# Sequence changes in a minibinder against nitrate reductase

The target is the FAD-binding FR-type domain of nitrate reductase [NADPH] from Pichia angusta.

Target sequence: RKWHKITLAEKEVISSDSRIFKFDLEHSEQLSGLPTGKHLFLRLKDSSGKYVMRAYTPKSSNSLRGRLEILIKVYFPNREYPNGGIMTNLIENLQVGNQIEVKGPVGEFEYV

Starting binder: GEAEKKALEAEIKAIEAEIKAAVKAKAPEADIVKLLDKMLAVGKKLHGGDLQQFESLRKDFLLFLQFSDDEDDRLDFVSTLAQAALRGGAPD

Co-folded model of the target and the binder:
Amino acid sequence: RKWHKITLAEKEVISSDSRIFKFDLEHSEQLSGLPTGKHLFLRLKDSSGKYVMRAYTPKSSNSLRGRLEILIKVYFPNREYPNGGIMTNLIENLQVGNQIEVKGPVGEFEYV
Amino acid sequence: GEAEKKALEAEIKAIEAEIKAAVKAKAPEADIVKLLDKMLAVGKKLHGGDLQQFESLRKDFLLFLQFSDDEDDRLDFVSTLAQAALRGGAPD
Repeated sequence: RKWHKITLAEKEVISSDSRIFKFDLEHSEQLSGLPTGKHLFLRLKDSSGKYVMRAYTPKSSNSLRGRLEILIKVYFPNREYPNGGIMTNLIENLQVGNQIEVKGPVGEFEYV
Repeated sequence: GEAEKKALEAEIKAIEAEIKAAVKAKAPEADIVKLLDKMLAVGKKLHGGDLQQFESLRKDFLLFLQFSDDEDDRLDFVSTLAQAALRGGAPD
């Protein structure tokens, strides 16, 4: 299992704090077909160059070809939590064309 | 005070090193869980309350341990956990 690069192609704003982030796959490989309960891990570097890693379940479909779509609720900085969510703020700050890394699906050898 | 804050931060960093050592030694998951519980407790003292981001990351990390045996990735994930304990923060 290796980390694969994916490129942000589109950010669809659903609400004030929810987005669908649409990524193109590096090799046009399809990550669709996840069994129930499967996850992907994303990793991004923070401002200090350290990796931050989190699990996400893609917005599913066996019809996703060469694209990965993830519905994410962004936890923005606020008075109670001045830094907000670590990962979701890194993702929110991505520009179209930026690359991040994905690993999975988890349990590609797992049967439901 | 400031001295107490620094002592708690140092304790979290020491626990981080213990978890990394346990990962390198391929310790049973139960041993790693005990260390994560210790880090959570110290983090709660440091921030005076809940540590929701750390608890969410702990769940992801335990899933990652079942998913990947890559030592460097596991160590990077432990660094993420320690950062969450030091920083506090909202759910993610």

All structures and binding outcomes here are computed predictions, with no experimental measurements behind them.

## Asp73→Tyr

The binder's Asp73, on helix 4, hydrogen-bonds to target Trp3 and forms salt bridges with Arg43 and Lys103. Changing it to tyrosine sharply decreases predicted affinity. The variant has no reliable binding position, probably because a bulky, neutral ring cannot satisfy those positive charges. Asp73 stays.

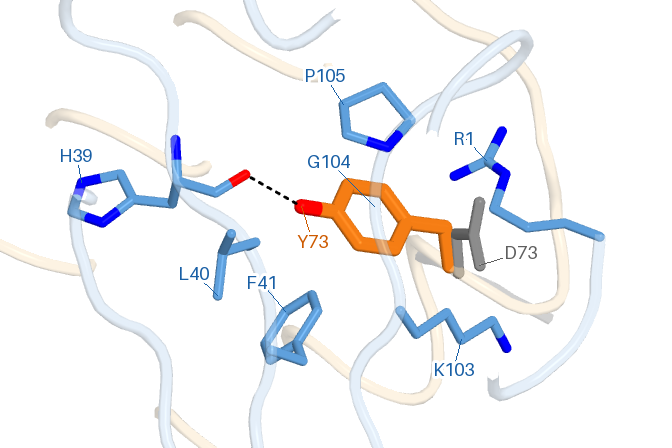
Asp73→Tyr, with the old binder overlaid on the new pose: old side chain gray, new one orange, and target residues, including Phe41 and Lys103, blue. In every panel, a dashed line is a polar contact in that particular model; the discussion ignores those that don't recur across predictions.

## Gln53→Phe

The binder's Gln53, on helix 3, rests against target Ile86. Phenylalanine leaves predicted potency about level with the best design so far and is not kept. The ring touches target Arg54 and Ile86, but binder Asp92 loses its salt bridge to Arg54, perhaps cancelling any gain.

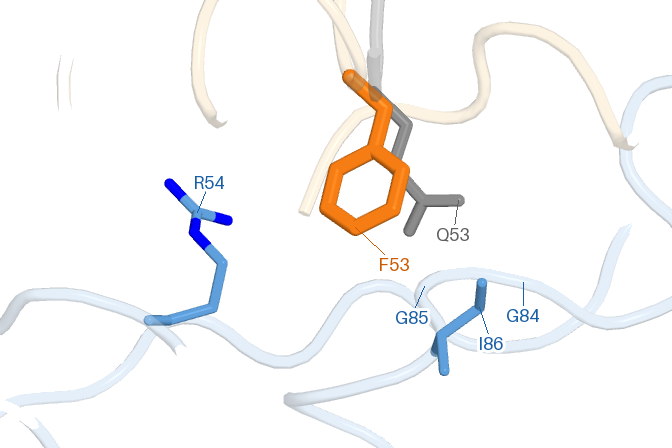
Gln53→Phe beside target Arg54 and Ile86.

## Leu63→Tyr, Phe77→Val and Ala90→Lys

Binder Leu63 touches target His39 and Phe41, Phe77 touches target Phe41 and Met53, and Ala90 meets target Tyr75, Tyr81 and Gly84. In this mutant, predicted binding is diminished, so it is dropped. Tyr63 keeps its partners, but Val77 loses Phe41, Lys90 loses Gly84, and helix 3 loses polar bonds to target Arg54. Thinner packing may contribute, though no mutation is isolated.

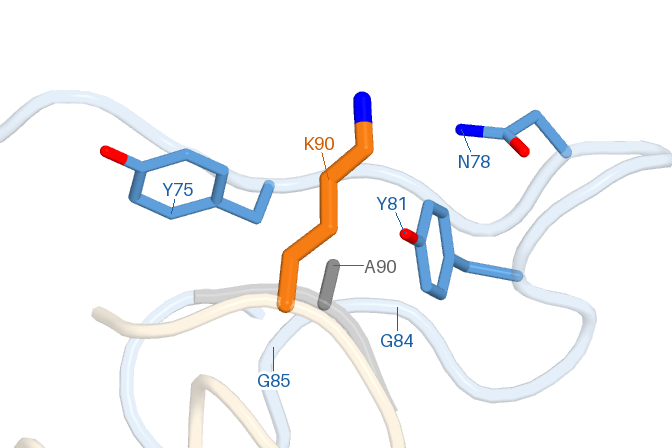
Ala90→Lys beside target Tyr75, Tyr81 and Gly84.

## Phe64→Val and Asp92→Met

Binder Phe64 lies against target Trp3 and Phe41. The terminal Asp92 pairs with target Arg54 and hydrogen-bonds to Ile86, Met87 and Thr88. With both mutations installed, the binder is predicted to be far inferior, and neither is kept. Val64 loses Trp3, Met92 retains backbone hydrogen bonds but no salt bridge, and the binder shifts. Either loss could be responsible.

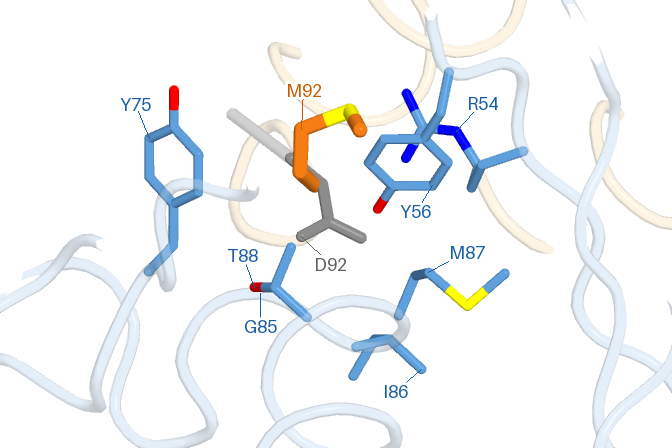
Asp92→Met beside target Arg54, Tyr75 and Thr88.

## Phe64→Tyr and Asp73→Trp

Binder Phe64 and Asp73 both contact target Trp3, with Asp73 also bridging Arg43 and Lys103. Under these mutations, the modelled interface becomes much weaker, and the variant is discarded. No dependable complex emerges. Losing the charge at 73 could suffice, as the earlier tyrosine there suggests, so the effect of Tyr64 is unclear.

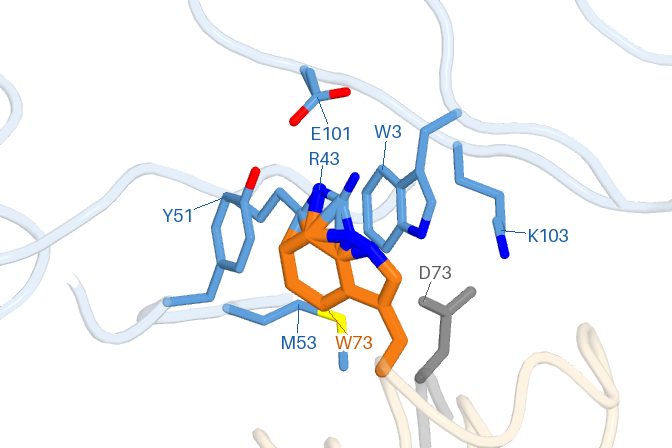
Asp73→Trp beside target Trp3, Arg43 and Lys103.

## Ser56→Glu

The binder's Ser56, on helix 3, hydrogen-bonds to target Arg54. The bottom line on glutamate: predicted binding is essentially unaffected, and serine stays. Despite its complementary charge, Glu56 only grazes Arg54, suggesting that the original bond contributes little.

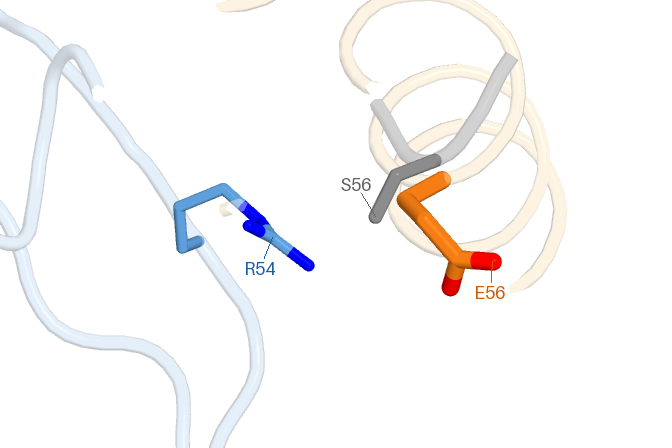
Ser56→Glu beside target Arg54.

## Phe64→Leu, Asp76→Phe and Arg87→Tyr

Binder Phe64 touches target Trp3 and Phe41, Asp76 touches target Met53, and Arg87 meets target Asn83 and Ile86. Together, the changes decrease predicted affinity and are dropped. Phe76 adds contact with target Tyr51, but Leu64 loses Trp3, Tyr87 finds no lasting partner, and binder Asp73 loses its bridge to Arg43. Disruption around Trp3 plausibly outweighs the added packing.

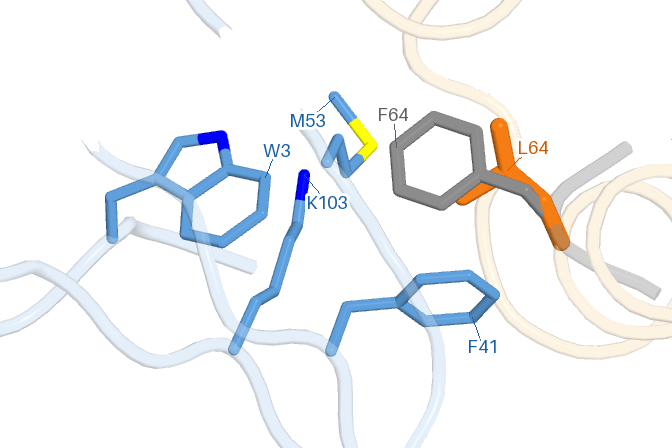
Phe64→Leu beside target Trp3 and Phe41.

## Gln53→Val, Arg87→Phe and Asp92→Tyr

All three original binder residues contact target Ile86, and Asp92 also pairs with Arg54. The mutations leave the binder about equally potent in the prediction and are not adopted. Val53 and Phe87 disengage, while Tyr92 lies against target Arg54 and Tyr75 and keeps backbone bonds to Met87 and Thr88. These contacts may offset the missing salt bridge.

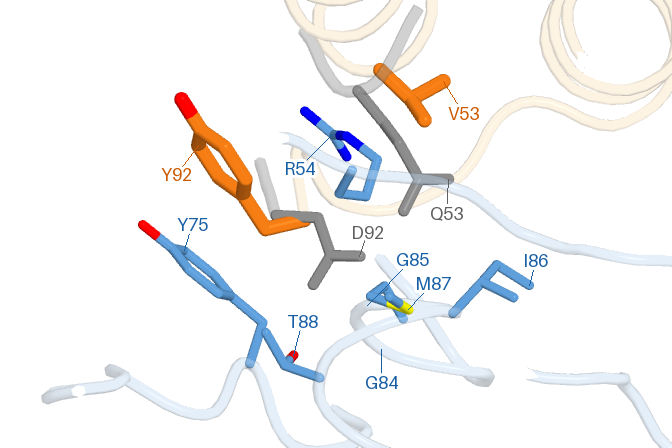
Asp92→Tyr and Gln53→Val beside target Arg54, Tyr75 and Ile86.

## Ala90→Pro

Ala90, in the binder's tail, meets target loop residues Tyr75, Tyr81 and Gly84. In the proline mutant, predicted binding is enhanced, making it the best design so far. Pro90 keeps those partners and adds target Gly85, while binder Gln53 gains a hydrogen bond to the Ile86 backbone. The ring probably fills the site better and stiffens the tail.

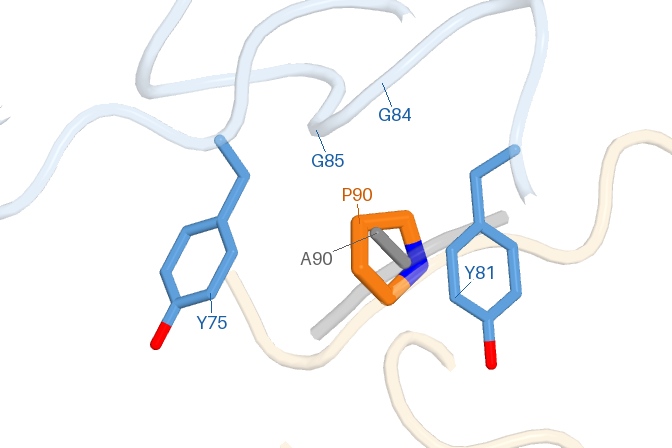
Ala90→Pro beside target Tyr75, Tyr81, Gly84 and Gly85.

## Gly49→Arg and Arg87→Asp

Binder Gly49, in a loop, has no consistent partner, while Arg87 touches target Ile86 and hydrogen-bonds to the Asn83 backbone. With both mutations installed, the binder is expected to be superior, and both carry forward. Arg49 reaches target Tyr81, Asp87 hydrogen-bonds to Asn83, and binder Thr80 gains a bond to the target's Met53 backbone. A broader grip on the Tyr81 loop may explain the pair's advantage.

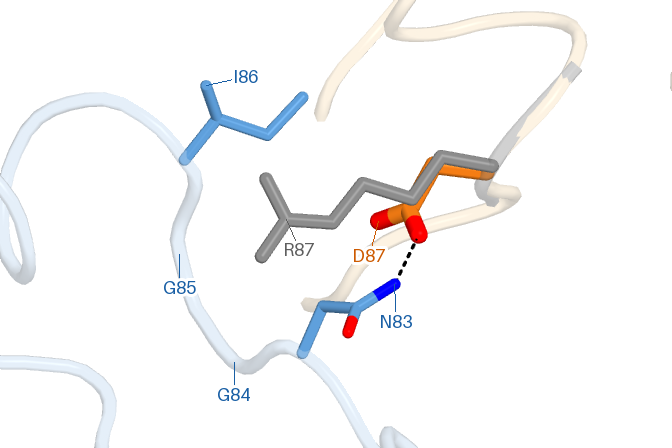
Arg87→Asp beside target Asn83 and Ile86.

## Ser68→Asp

Ser68, in the loop after binder helix 3, hydrogen-bonds to target Lys103. With aspartate, the modelled interface becomes neither clearly stronger nor weaker, so the best design so far stands. Asp68 forms a salt bridge with Lys103, which may add little because binder Asp73 already pairs with that lysine.

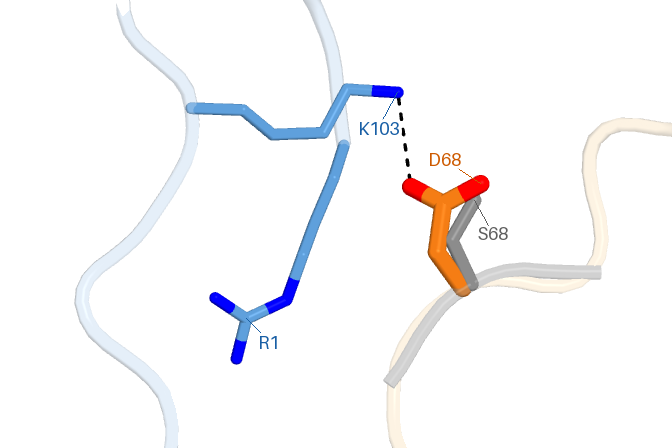
Ser68→Asp beside target Arg1 and Lys103.

## Phe67→Thr and Phe77→Leu

Both binder rings press on target Phe41. Phe67 also covers target Lys103, Gly104 and Val106, and Phe77 touches Met53. The verdict: much poorer predicted binding, and the pair is dropped. Thr67 retains only Val106 and Leu77 only Met53, while binder Leu63 also leaves Phe41. Uncovering that hydrophobic ring from several sides is the likely cost.

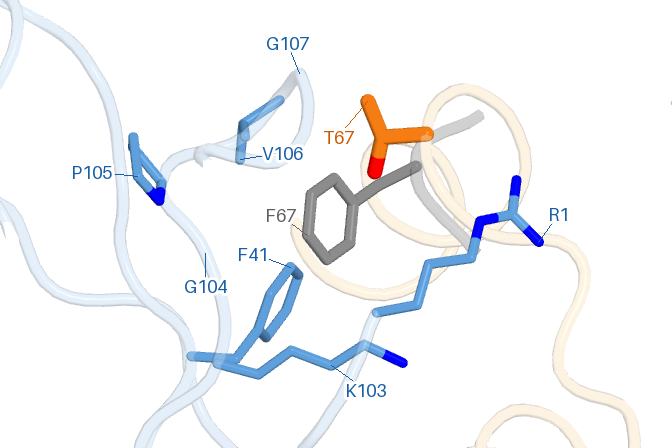
Phe67→Thr beside target Phe41, Lys103 and Val106.

## Gln53→Phe and Phe67→Tyr

Binder Gln53 now hydrogen-bonds to the target's Ile86 backbone, and Phe67 sits against target Phe41 and Lys103. These changes greatly decrease predicted affinity and are discarded. Phe53 merely brushes target Arg54, and Tyr67 trades its old partners for target Arg1 and Pro105. Phe53 was tolerated before Gln53 had that bond to lose, so either mutation could matter.

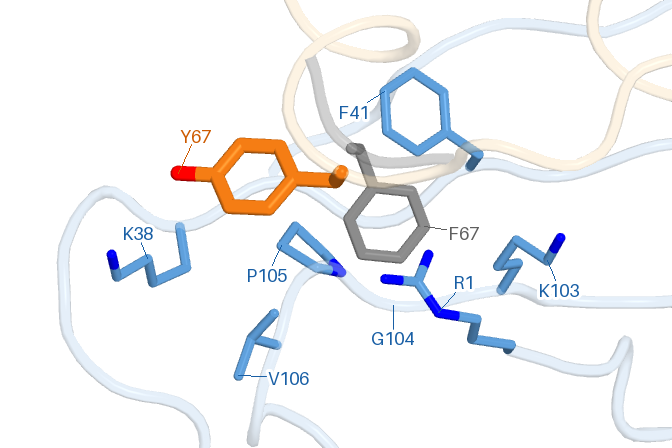
Phe67→Tyr beside target Arg1, Phe41 and Pro105.

## Gln83→Asp

The binder's Gln83, on helix 4, touches target Ile86. Aspartate leaves predicted potency about the same and is not kept. Asp83 forms a salt bridge with target Lys50 but sits near target Asp46, so attraction and repulsion may cancel.

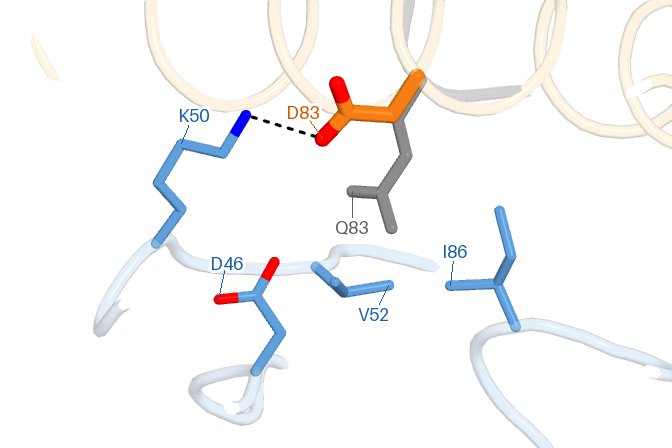
Gln83→Asp beside target Asp46, Lys50 and Ile86.

## Asp87→Asn and Asp92→Glu

Binder Asp87 hydrogen-bonds to target Asn83, while Asp92 pairs with target Arg54 and touches Thr88. This mutant's computed binding is diminished, so both aspartates stay. Asn87 touches Asn83 without the hydrogen bond, and the longer Glu92 turns to target Lys73 and Tyr75. Even conservative swaps can apparently upset polar geometry.

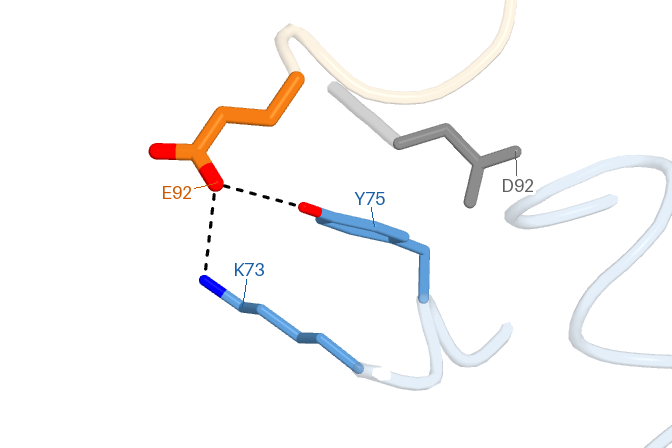
Asp92→Glu beside target Lys73 and Tyr75, with the old binder overlaid on the new pose.

## Leu57→Val, Phe67→Thr and Ser68→Asp

Binder Leu57 rests on target Arg54, Phe67 covers target Phe41 and the stretch around Gly104, and Ser68 bonds to target Lys103. With all three mutations installed, the binder is predicted to be superior, and they are kept. Val57 still touches Arg54, Asp68 forms a salt bridge with Lys103, and Thr67 only skims the target.

The contacts do not readily explain the gain, since Asp68 alone made little difference. Unlike the earlier Thr67 variant, this one retains Phe77, which may make the ring at 67 dispensable.

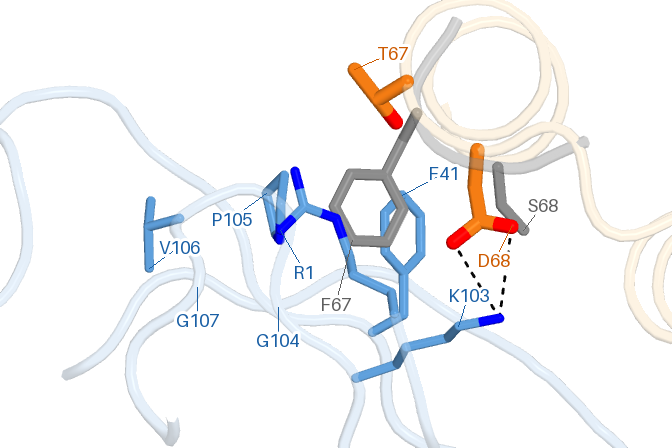
Phe67→Thr and Ser68→Asp beside target Arg1, Phe41, Lys103 and Pro105.

## The final design

This last variant is the best overall, with predicted binding far better than the start. It carries Gly49→Arg, Leu57→Val, Phe67→Thr, Ser68→Asp, Arg87→Asp and Ala90→Pro.

Final binder: GEAEKKALEAEIKAIEAEIKAAVKAKAPEADIVKLLDKMLAVGKKLHGRDLQQFESVRKDFLLFLQTDDDEDDRLDFVSTLAQAALDGGPPD

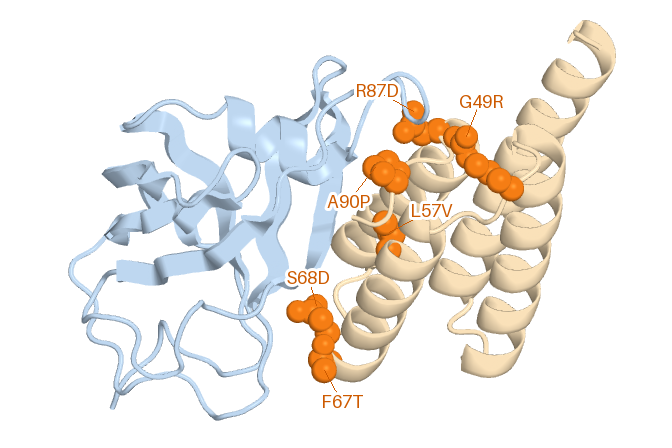
The final complex, with the target pale blue, the binder pale orange and side chains that differ from the start as orange spheres.

## What this target wants

The predictions favor hydrophobic cover over target Phe41 and Met53, supplied by binder Leu63, Phe64 and Phe77. Every variant replacing either phenylalanine fares worse, though always alongside other mutations. Beside this patch, the predictions favor a small acid at binder position 73, facing target Arg43 and Lys103. Binder Asp60 and Asp92 similarly pair with target Arg54, although Asp60 is never varied and Tyr92 is tolerated in one combination.

Along the target's Tyr81 loop, the predictions favor binder Pro90, and Arg49 together with Asp87. Adding an acid alone at binder position 56, 68 or 83 makes little difference. The changes to avoid are bulky aromatics at 73 and combinations that shrink the side chain at 64 or 77.